# Exploring a nanobody interface with Yersinia secretion protein N

The target is protein N of the Yersinia type II secretion system, or possibly a single domain of it. Its binding site combines the N-terminal segment, a short helix, and several strands with their connecting loops.

Target sequence: MNSIGEIDNAPLYHGDLKLVGVLKHTDESKSIAIIDTGMEQKTYFIGDVIENINIFLVKIFIDKITISDGTTYYSLILLE

The binder is a 112-residue nanobody with this starting sequence: EVQLVESGGGLVQAGGSLRLSCVASGITLDDFALAWYRQPPGNERDWVATISPSGIYYADSVKGRFTVSRDNAKNTLYLQMNSLEPEDTATYYCWDFKNPIWGQGTLVTVSS

Predicted structure:
Amino acid sequence: MNSIGEIDNAPLYHGDLKLVGVLKHTDESKSIAIIDTGMEQKTYFIGDVIENINIFLVKIFIDKITISDGTTYYSLILLE
Amino acid sequence: EVQLVESGGGLVQAGGSLRLSCVASGITLDDFALAWYRQPPGNERDWVATISPSGIYYADSVKGRFTVSRDNAKNTLYLQMNSLEPEDTATYYCWDFKNPIWGQGTLVTVSS
């Protein structure tokens, strides 16, 4: 499977991170995700590493994001 | 029609240095996030470093030894690798978060 298909169709994330907000911008470099790490909520841009873990933000959609541990992609669905 | 072409790999002794280049075509390298990955022989591709709008990030295994930078005028991403170790032997790939398609890579071999 090519990287685009893997990113767009990544399986669900089952860890402790929660996606609590998305601000989609026409310039993707300005789009942000708001992620709750269990201890705090922070804003992240595409390419950012989430806290001190080897998980980073790959792509922002209207209702979800794709994250990666460097090897595998996962989907994180926006909460209410 | 985005293309990312890696170069600068080669054979180097442990403790040595190399600078890798990744030249982009079909896009302009503005503030959008770019990364370096590497694939050791017979292993999976591993993240090395990212330069993003909010900062520069490194895998723990290369922190302090590797430096990522970009030159937007030359549409080029760089990886400066210092204090190389045999464990750094891999094919190195640059990666564009906007168009995540892998290229051929550039082989770095670090001999003891």

All structures and binding effects described here, however plausible, are computed rather than measured. Residues are numbered sequentially along each chain, without an antibody numbering scheme.

At the start, the binder's CDR2 loop meets target Gly47, Asp48 and Val49, while CDR3 covers a neighboring nonpolar patch and the N-terminal segment. CDR1 and the framework add further contacts. Each step makes one substitution in the best design so far and is compared with that design.

## Step 1: Phe97Asn

Problem: Is the Phe97Asn variant predicted to bind the target more tightly than the starting design?

Solution: No; predicted binding is far weaker. In CDR3, Phe97 rests against target Ile46, Gly47, Phe56 and Val58. With asparagine, no reliable binding pose emerges, probably because a small polar amide cannot cover this greasy patch. Phe97 stays.

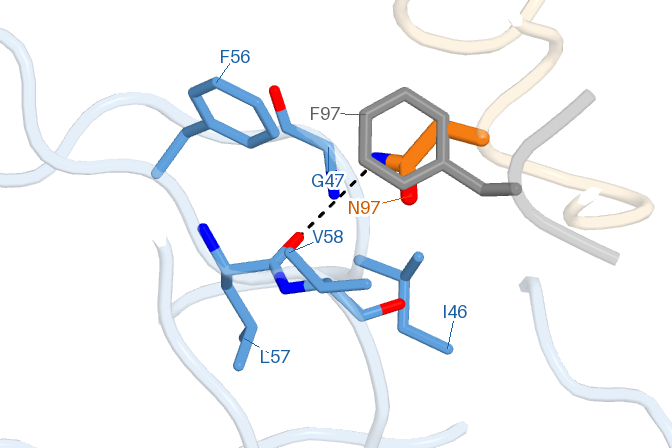
Phe97Asn, with the old side chain in gray, the new one in orange, and target residues including Ile46, Phe56 and Val58 in blue. Throughout, dashed lines are the polar contacts of just the one model drawn; some don't hold up in repeat predictions, and the text doesn't count them.

## Step 2: Ser52Asn

Problem: Would Ser52Asn strengthen the binder's modelled grip?

Solution: Yes, it strengthens predicted binding. Ser52 in CDR2 touches target Gly47 and hydrogen-bonds to Asp48. Asparagine keeps the Asp48 bond and adds one to the backbone of target Ile46, a likely benefit of its longer reach. Elsewhere, binder Ala33 meets target Ile46, and binder Pro100 and Trp102 gain backbone bonds to target Ser3 and Met1, respectively. Asn52 is carried forward.

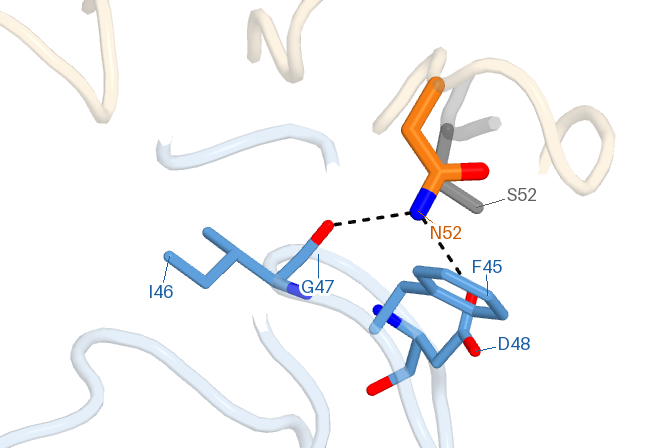
Ser52Asn beside target Phe45, Ile46, Gly47 and Asp48.

## Step 3: Tyr57Phe

Problem: Is Tyr57Phe harmful or helpful to the predicted complex?

Solution: Very harmful. Tyr57 in CDR2 lies against target Asp48 and Val49 and hydrogen-bonds to the aspartate. Phenylalanine keeps only the Val49 contact. Other hydrogen bonds rearrange, and the newly gained backbone pairings with target Met1 and Ser3 disappear. Since the two side chains differ only by a hydroxyl, its bond to Asp48 appears important. Tyr57 stays.

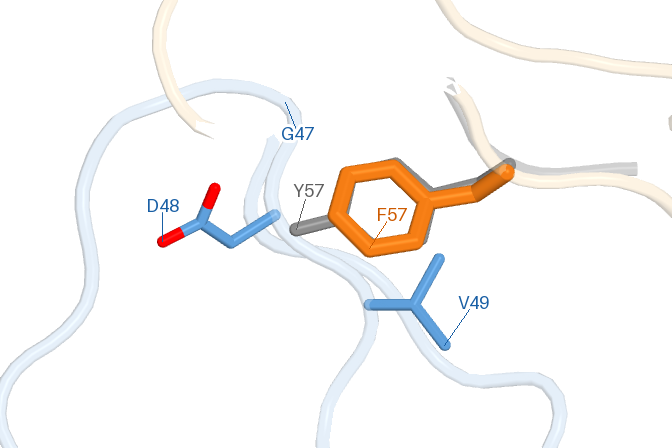
Tyr57Phe beside target Gly47, Asp48 and Val49.

## Step 4: Pro100Arg

Problem: In which direction does Pro100Arg push predicted binding?

Solution: Sharply downward. Pro100 in CDR3 nestles against target Ile4 and Ile7 while its backbone hydrogen-bonds to Ser3. The arginine variant cannot be placed with confidence. A flexible, charged residue seems a poor replacement for a rigid ring between nonpolar side chains, and Pro100 is retained.

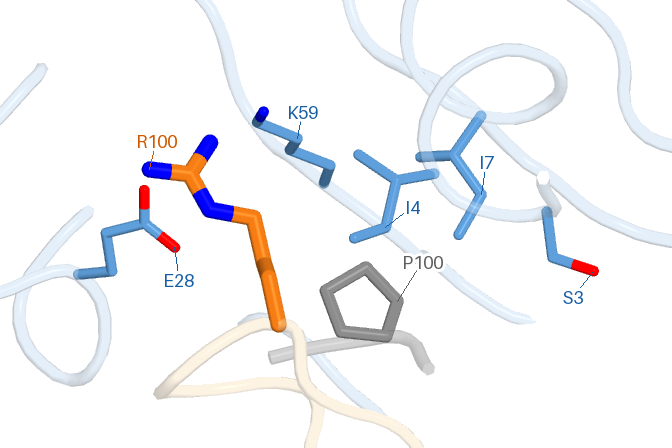
Pro100Arg with target Ser3, Ile4, Ile7, Glu28 and Lys59.

## Step 5: Pro53Arg

Problem: Is the Pro53Arg variant predicted to be the better binder here?

Solution: Yes, it is predicted better. Pro53 in CDR2 has no lasting contact with the target. Arginine lies along target Phe45 and hydrogen-bonds to the backbone of Ser29. Its long chain and hydrogen-donating tip plausibly let it use a surface that proline cannot reach. Arg53 joins Asn52 in the best design so far.

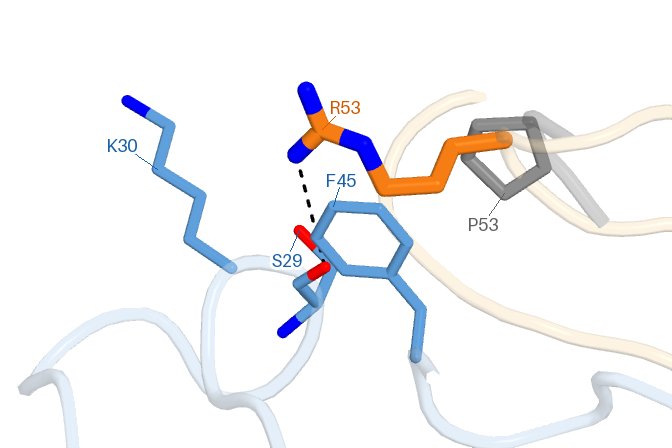
Pro53Arg near target Ser29, Lys30 and Phe45.

## Step 6: Asn52Ile

Problem: Is the Asn52Ile variant worth pursuing for binding?

Solution: No, it is predicted to bind far worse. Binder Asn52 touches target Gly47 and bonds to Asp48 and the Ile46 backbone. Isoleucine is similar in size, but its branched hydrocarbon side chain can make neither bond, which may be why no convincing complex forms. Asn52 stays.

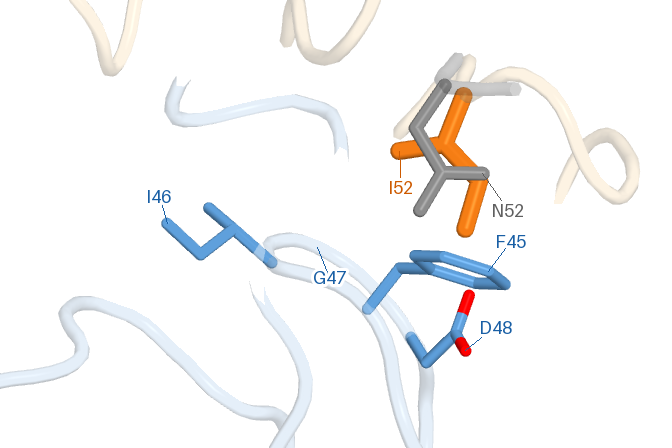
Asn52Ile laid onto the earlier design's pose, beside target Ile46, Gly47 and Asp48.

## Step 7: Phe97Pro

Problem: Is the Phe97Pro variant expected to bind more tightly than the best design so far?

Solution: No; computed binding is much weaker. The substitution removes the ring that covers target Ile46, Gly47, Phe56 and Val58, and the binder's position becomes uncertain. Proline is nonpolar, but it is probably too small for the patch and may also distort CDR3. Phe97 is kept.

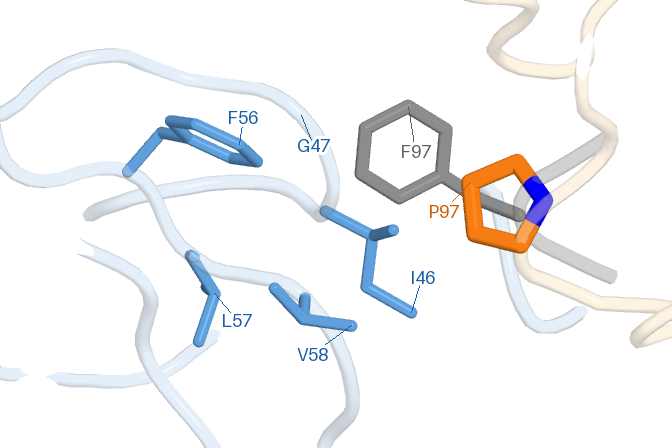
Phe97Pro laid onto the earlier design's pose, near target Ile46, Phe56 and Val58.

## Step 8: Pro100Gly

Problem: Would Pro100Gly strengthen the binder's hold on the target?

Solution: No, it greatly weakens the predicted hold. Glycine only grazes target Ile4, giving up proline's contact with Ile7 and its backbone bonds to Ser3. Binder Phe32 also loses its contacts, although binder Tyr37 gains one with target Phe56. Less nonpolar surface and a floppier loop could both contribute. Pro100 stays.

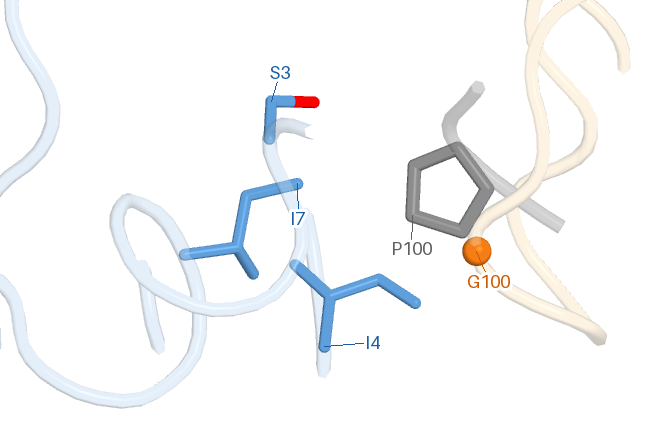
Pro100Gly beside target Ser3, Ile4 and Ile7.

## Step 9: Tyr57Ser

Problem: Does Tyr57Ser harm or help the modelled complex?

Solution: It harms it severely, leaving no dependable pose. Serine has a hydroxyl, but presumably holds it too close to the binder's backbone to reach target Asp48 as tyrosine does. It also has no ring to lay against target Val49. Tyr57 remains.

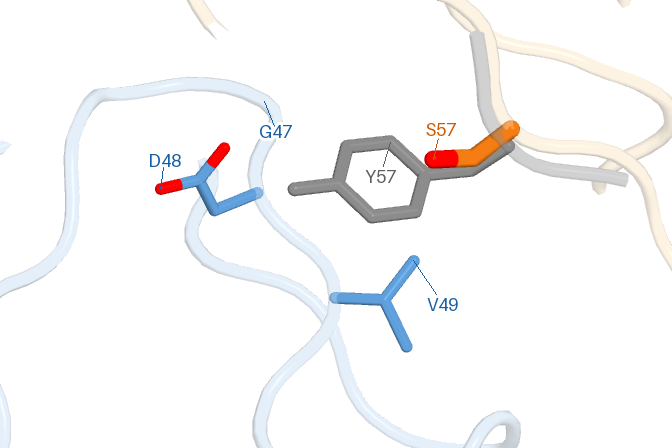
Tyr57Ser with target Gly47, Asp48 and Val49.

## Step 10: Thr50Lys

Problem: Which way does Thr50Lys move computed binding?

Solution: Far downward. Thr50 in CDR2 sits against target Gly47, and the lysine variant finds no trustworthy placement. A positive charge might look attractive near target Asp48, but the close approach to a glycine probably leaves no room for so long a side chain. Thr50 stays.

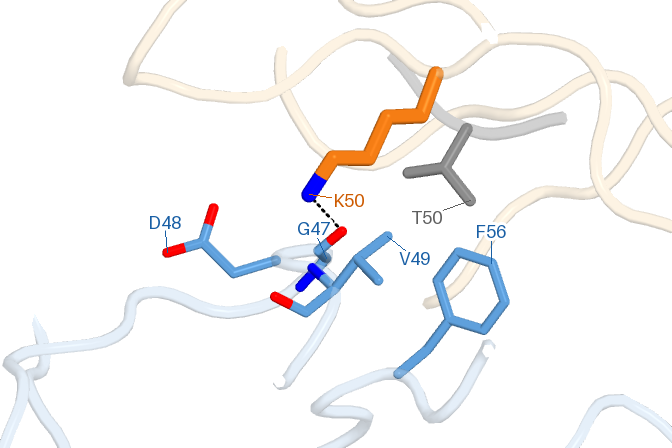
Thr50Lys near target Gly47, Asp48, Val49 and Phe56.

## Step 11: Tyr57Gly

Problem: Is the Tyr57Gly variant predicted to be the better binder?

Solution: No, it is predicted far worse. Glycine makes no consistent target contact, so the hydrogen bond to target Asp48 and the packing against Asp48 and Val49 are gone. Binder Asp46 also loses its bond to target Thr71. A new contact between binder Trp95 and target Ser3 evidently cannot compensate, and Tyr57 is kept.

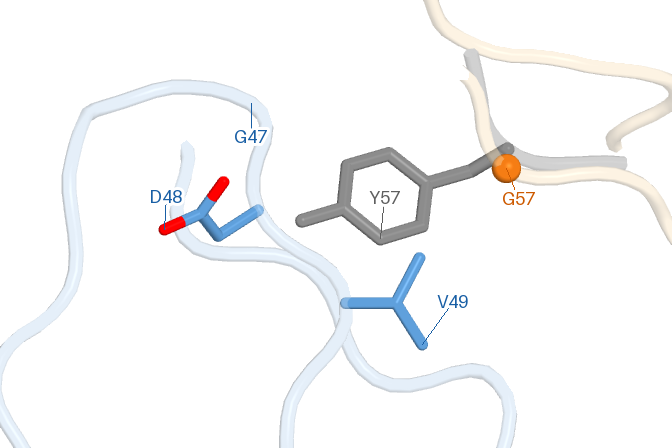
Tyr57Gly beside target Gly47, Asp48 and Val49.

## Step 12: Arg53Val

Problem: Is Arg53Val worth pursuing for binding?

Solution: No, modelled binding is much worse. Valine still touches target Phe45 but loses arginine's bond to the Ser29 backbone. Farther away, binder Glu44 and Asp46 let go of target Thr71, and binder Trp47 loses its backbone bond to target Gly70. Touching Phe45 seems insufficient, though the cost cannot be pinned on any one lost contact. Arg53 stays.

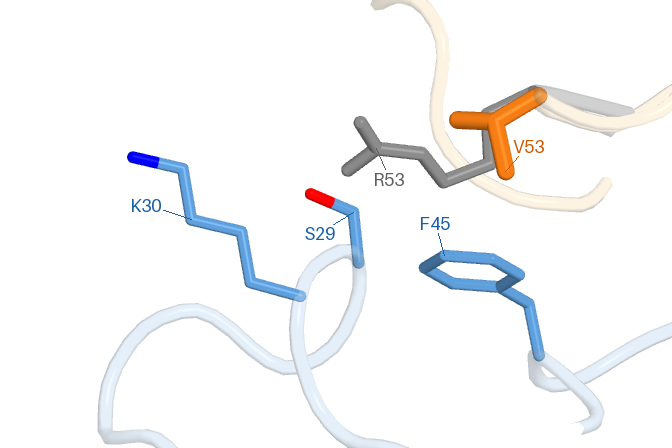
Arg53Val near target Ser29, Lys30 and Phe45.

## Step 13: Pro100Phe

Problem: Does the Pro100Phe variant bind more tightly in the predictions than the best design so far?

Solution: No; predicted binding is far weaker. Phenylalanine still meets target Ile4 and Ile7 and even reaches Lys59, but the backbone bonds to Ser3 vanish, as do the framework's contacts with target Thr71. This suggests that proline supplies a backbone shape that extra nonpolar bulk cannot replace. Pro100 remains.

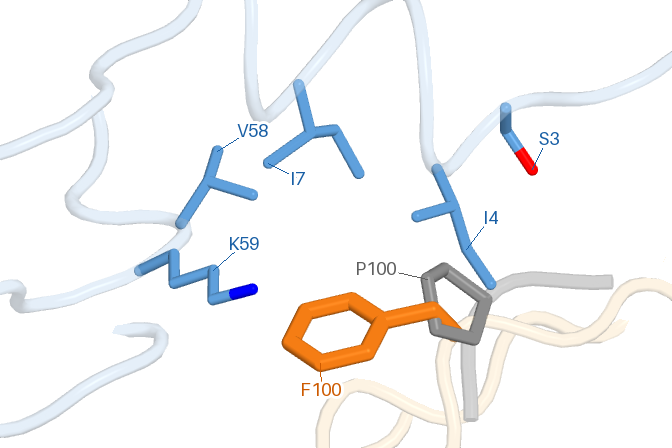
Pro100Phe with target Ser3, Ile4, Ile7 and Lys59.

## Step 14: Phe32Tyr

Problem: Would Phe32Tyr tighten the binder's grip?

Solution: No, predicted binding stays roughly where it was. Phe32 in CDR1 leans on target Glu28, Ser29 and Ile46. Tyrosine keeps the Glu28 and Ser29 contacts, drops Ile46, and forms no hydrogen bond to the target. The added hydroxyl seems tolerated but unused, so Phe32 stays.

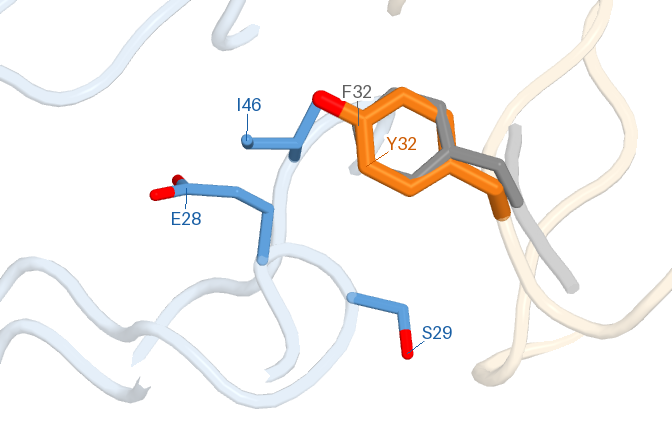
Phe32Tyr beside target Glu28, Ser29 and Ile46.

## Step 15: Lys98Phe

Problem: Is Lys98Phe harmful or helpful to the computed complex?

Solution: Helpful. Lys98 in CDR3 has no stable partner on the target, whereas phenylalanine settles against target Glu28, Ser29 and Ile46. Binder Phe32 loses those same contacts, so one ring takes over from another, perhaps because the patch is better covered from CDR3. The gain comes despite binder Asp31 now lying near target Asp27, another negative charge. Phe98 is carried forward.

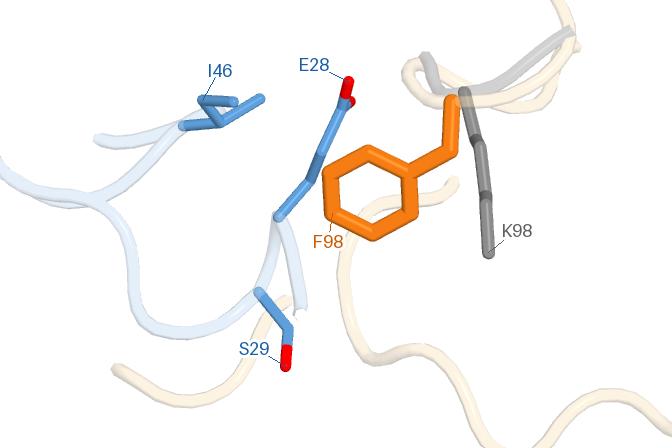
Lys98Phe beside target Glu28, Ser29 and Ile46.

## Step 16: Thr28Ser

Problem: In which direction does Thr28Ser push predicted binding?

Solution: Nowhere; it stays about level. Neither threonine nor serine at this CDR1 position engages the target consistently, so removing a methyl group presumably has little to disturb. The binder keeps Thr28.

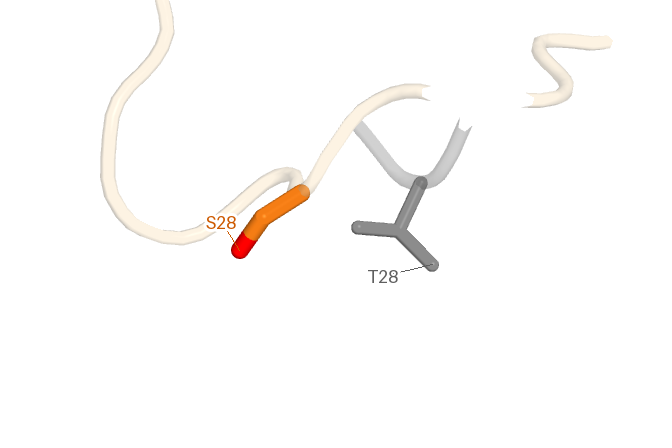
Thr28Ser, with no target residue close enough to be drawn.

## Step 17: Phe32Lys

Problem: Is the Phe32Lys variant predicted to bind better?

Solution: No, it is predicted comparable. With Phe98 in place, binder Phe32 has no regular target contact, and lysine makes none either. Elsewhere, binder Asp31 is no longer close to target Asp27, packing on target Ser3 passes from binder Trp102 to Pro100, and binder Arg53 loses its bond to target Ser29. These shifts may cancel out, or each may matter little. Phe32 stays.

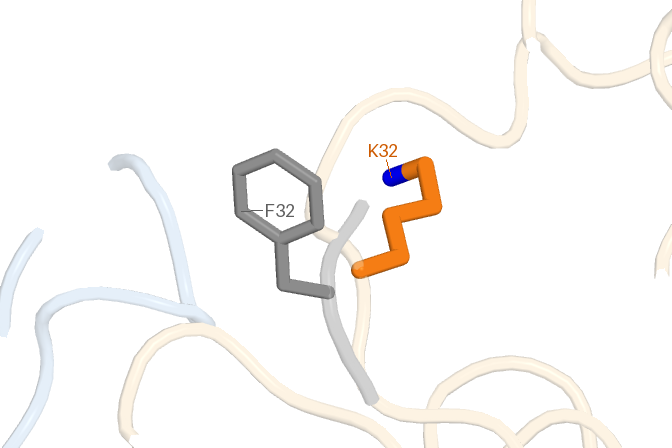
Phe32Lys, with no target residue near enough to appear.

## Step 18: Asn52Tyr

Problem: Is the Asn52Tyr variant worth taking further?

Solution: No, it is expected to bind far worse. Binder Asn52 bonds to target Asp48 and the Ile46 backbone, while tyrosine yields no well-defined complex. Tyrosine can donate a hydrogen bond, but its large ring probably crowds the site and carries the hydroxyl past these partners. Asn52 is retained.

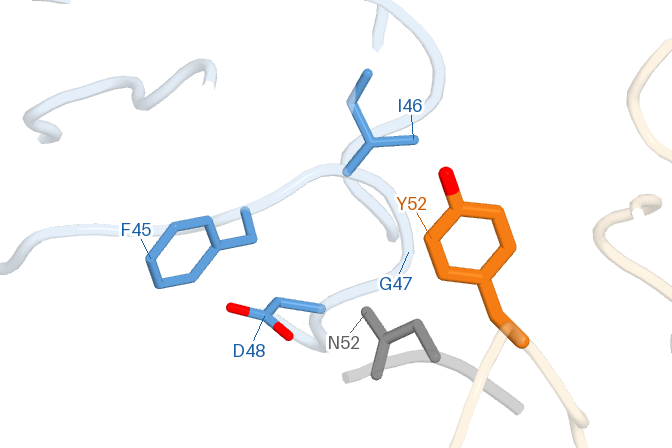
Asn52Tyr with target Phe45, Ile46, Gly47 and Asp48.

## Step 19: Thr50Tyr

Problem: Is the Thr50Tyr variant modelled to bind more tightly than the best design so far?

Solution: No; modelled binding is far weaker. Replacing the compact threonine against target Gly47 leaves the binder without a credible pose. Tyrosine and lysine differ in chemistry yet fare alike here, which points to size as the likely problem. Thr50 stays.

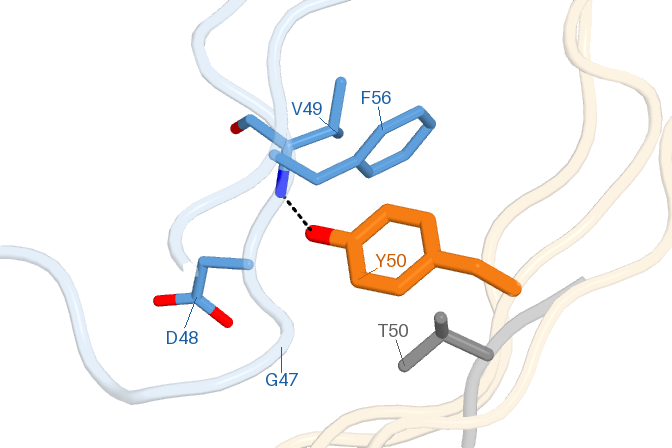
Thr50Tyr near target Gly47, Asp48, Val49 and Phe56.

## The resulting design

The best design overall is Ser52Asn/Pro53Arg/Lys98Phe. It is predicted to bind far better than the starting nanobody, and its interface is modelled with confidence.

Final sequence: EVQLVESGGGLVQAGGSLRLSCVASGITLDDFALAWYRQPPGNERDWVATINRSGIYYADSVKGRFTVSRDNAKNTLYLQMNSLEPEDTATYYCWDFFNPIWGQGTLVTVSS

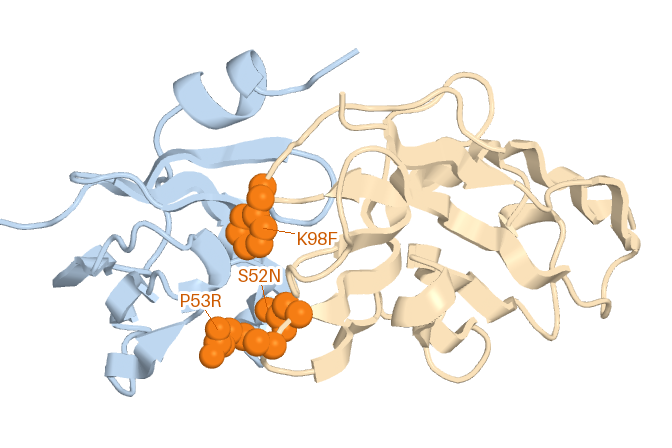
The whole final complex, with the target in pale blue, the binder in pale orange, and the Ser52Asn/Pro53Arg/Lys98Phe side chains as orange spheres.

## What this target wants from a binder

Around target Asp48, the predictions favor hydrogen-bond donors of well-matched length. Binder Asn52, Ser54 and Tyr57 all bond to this aspartate. Position 52 does best with a compact amide that also reaches the target's Ile46 backbone, and position 57 appears to need both ring and hydroxyl. Nearby, binder position 50 favors a small residue against target Gly47, while position 53 favors arginine's reach toward target Phe45 and Ser29.

In CDR3, the predictions favor rings. Phe97 covers target Ile46, Phe56 and Val58, and Phe98 extends that cover to target Glu28 and Ser29. Proline is the only residue tried at position 100 that combines packing on target Ile4 and Ile7 with backbone bonds to Ser3. The binder's framework also touches the target, through Glu44, Asp46, Trp47 and Trp102, though no step tests these positions.

The predictions argue against bulky side chains at binder positions 50 and 52, against removing hydrogen-bonding groups at 52, 53 or 57, and against replacing Phe97 or Pro100. The substitutions tried at CDR1 positions 28 and 32 make little computed difference, so these look like the most forgiving of the positions tested.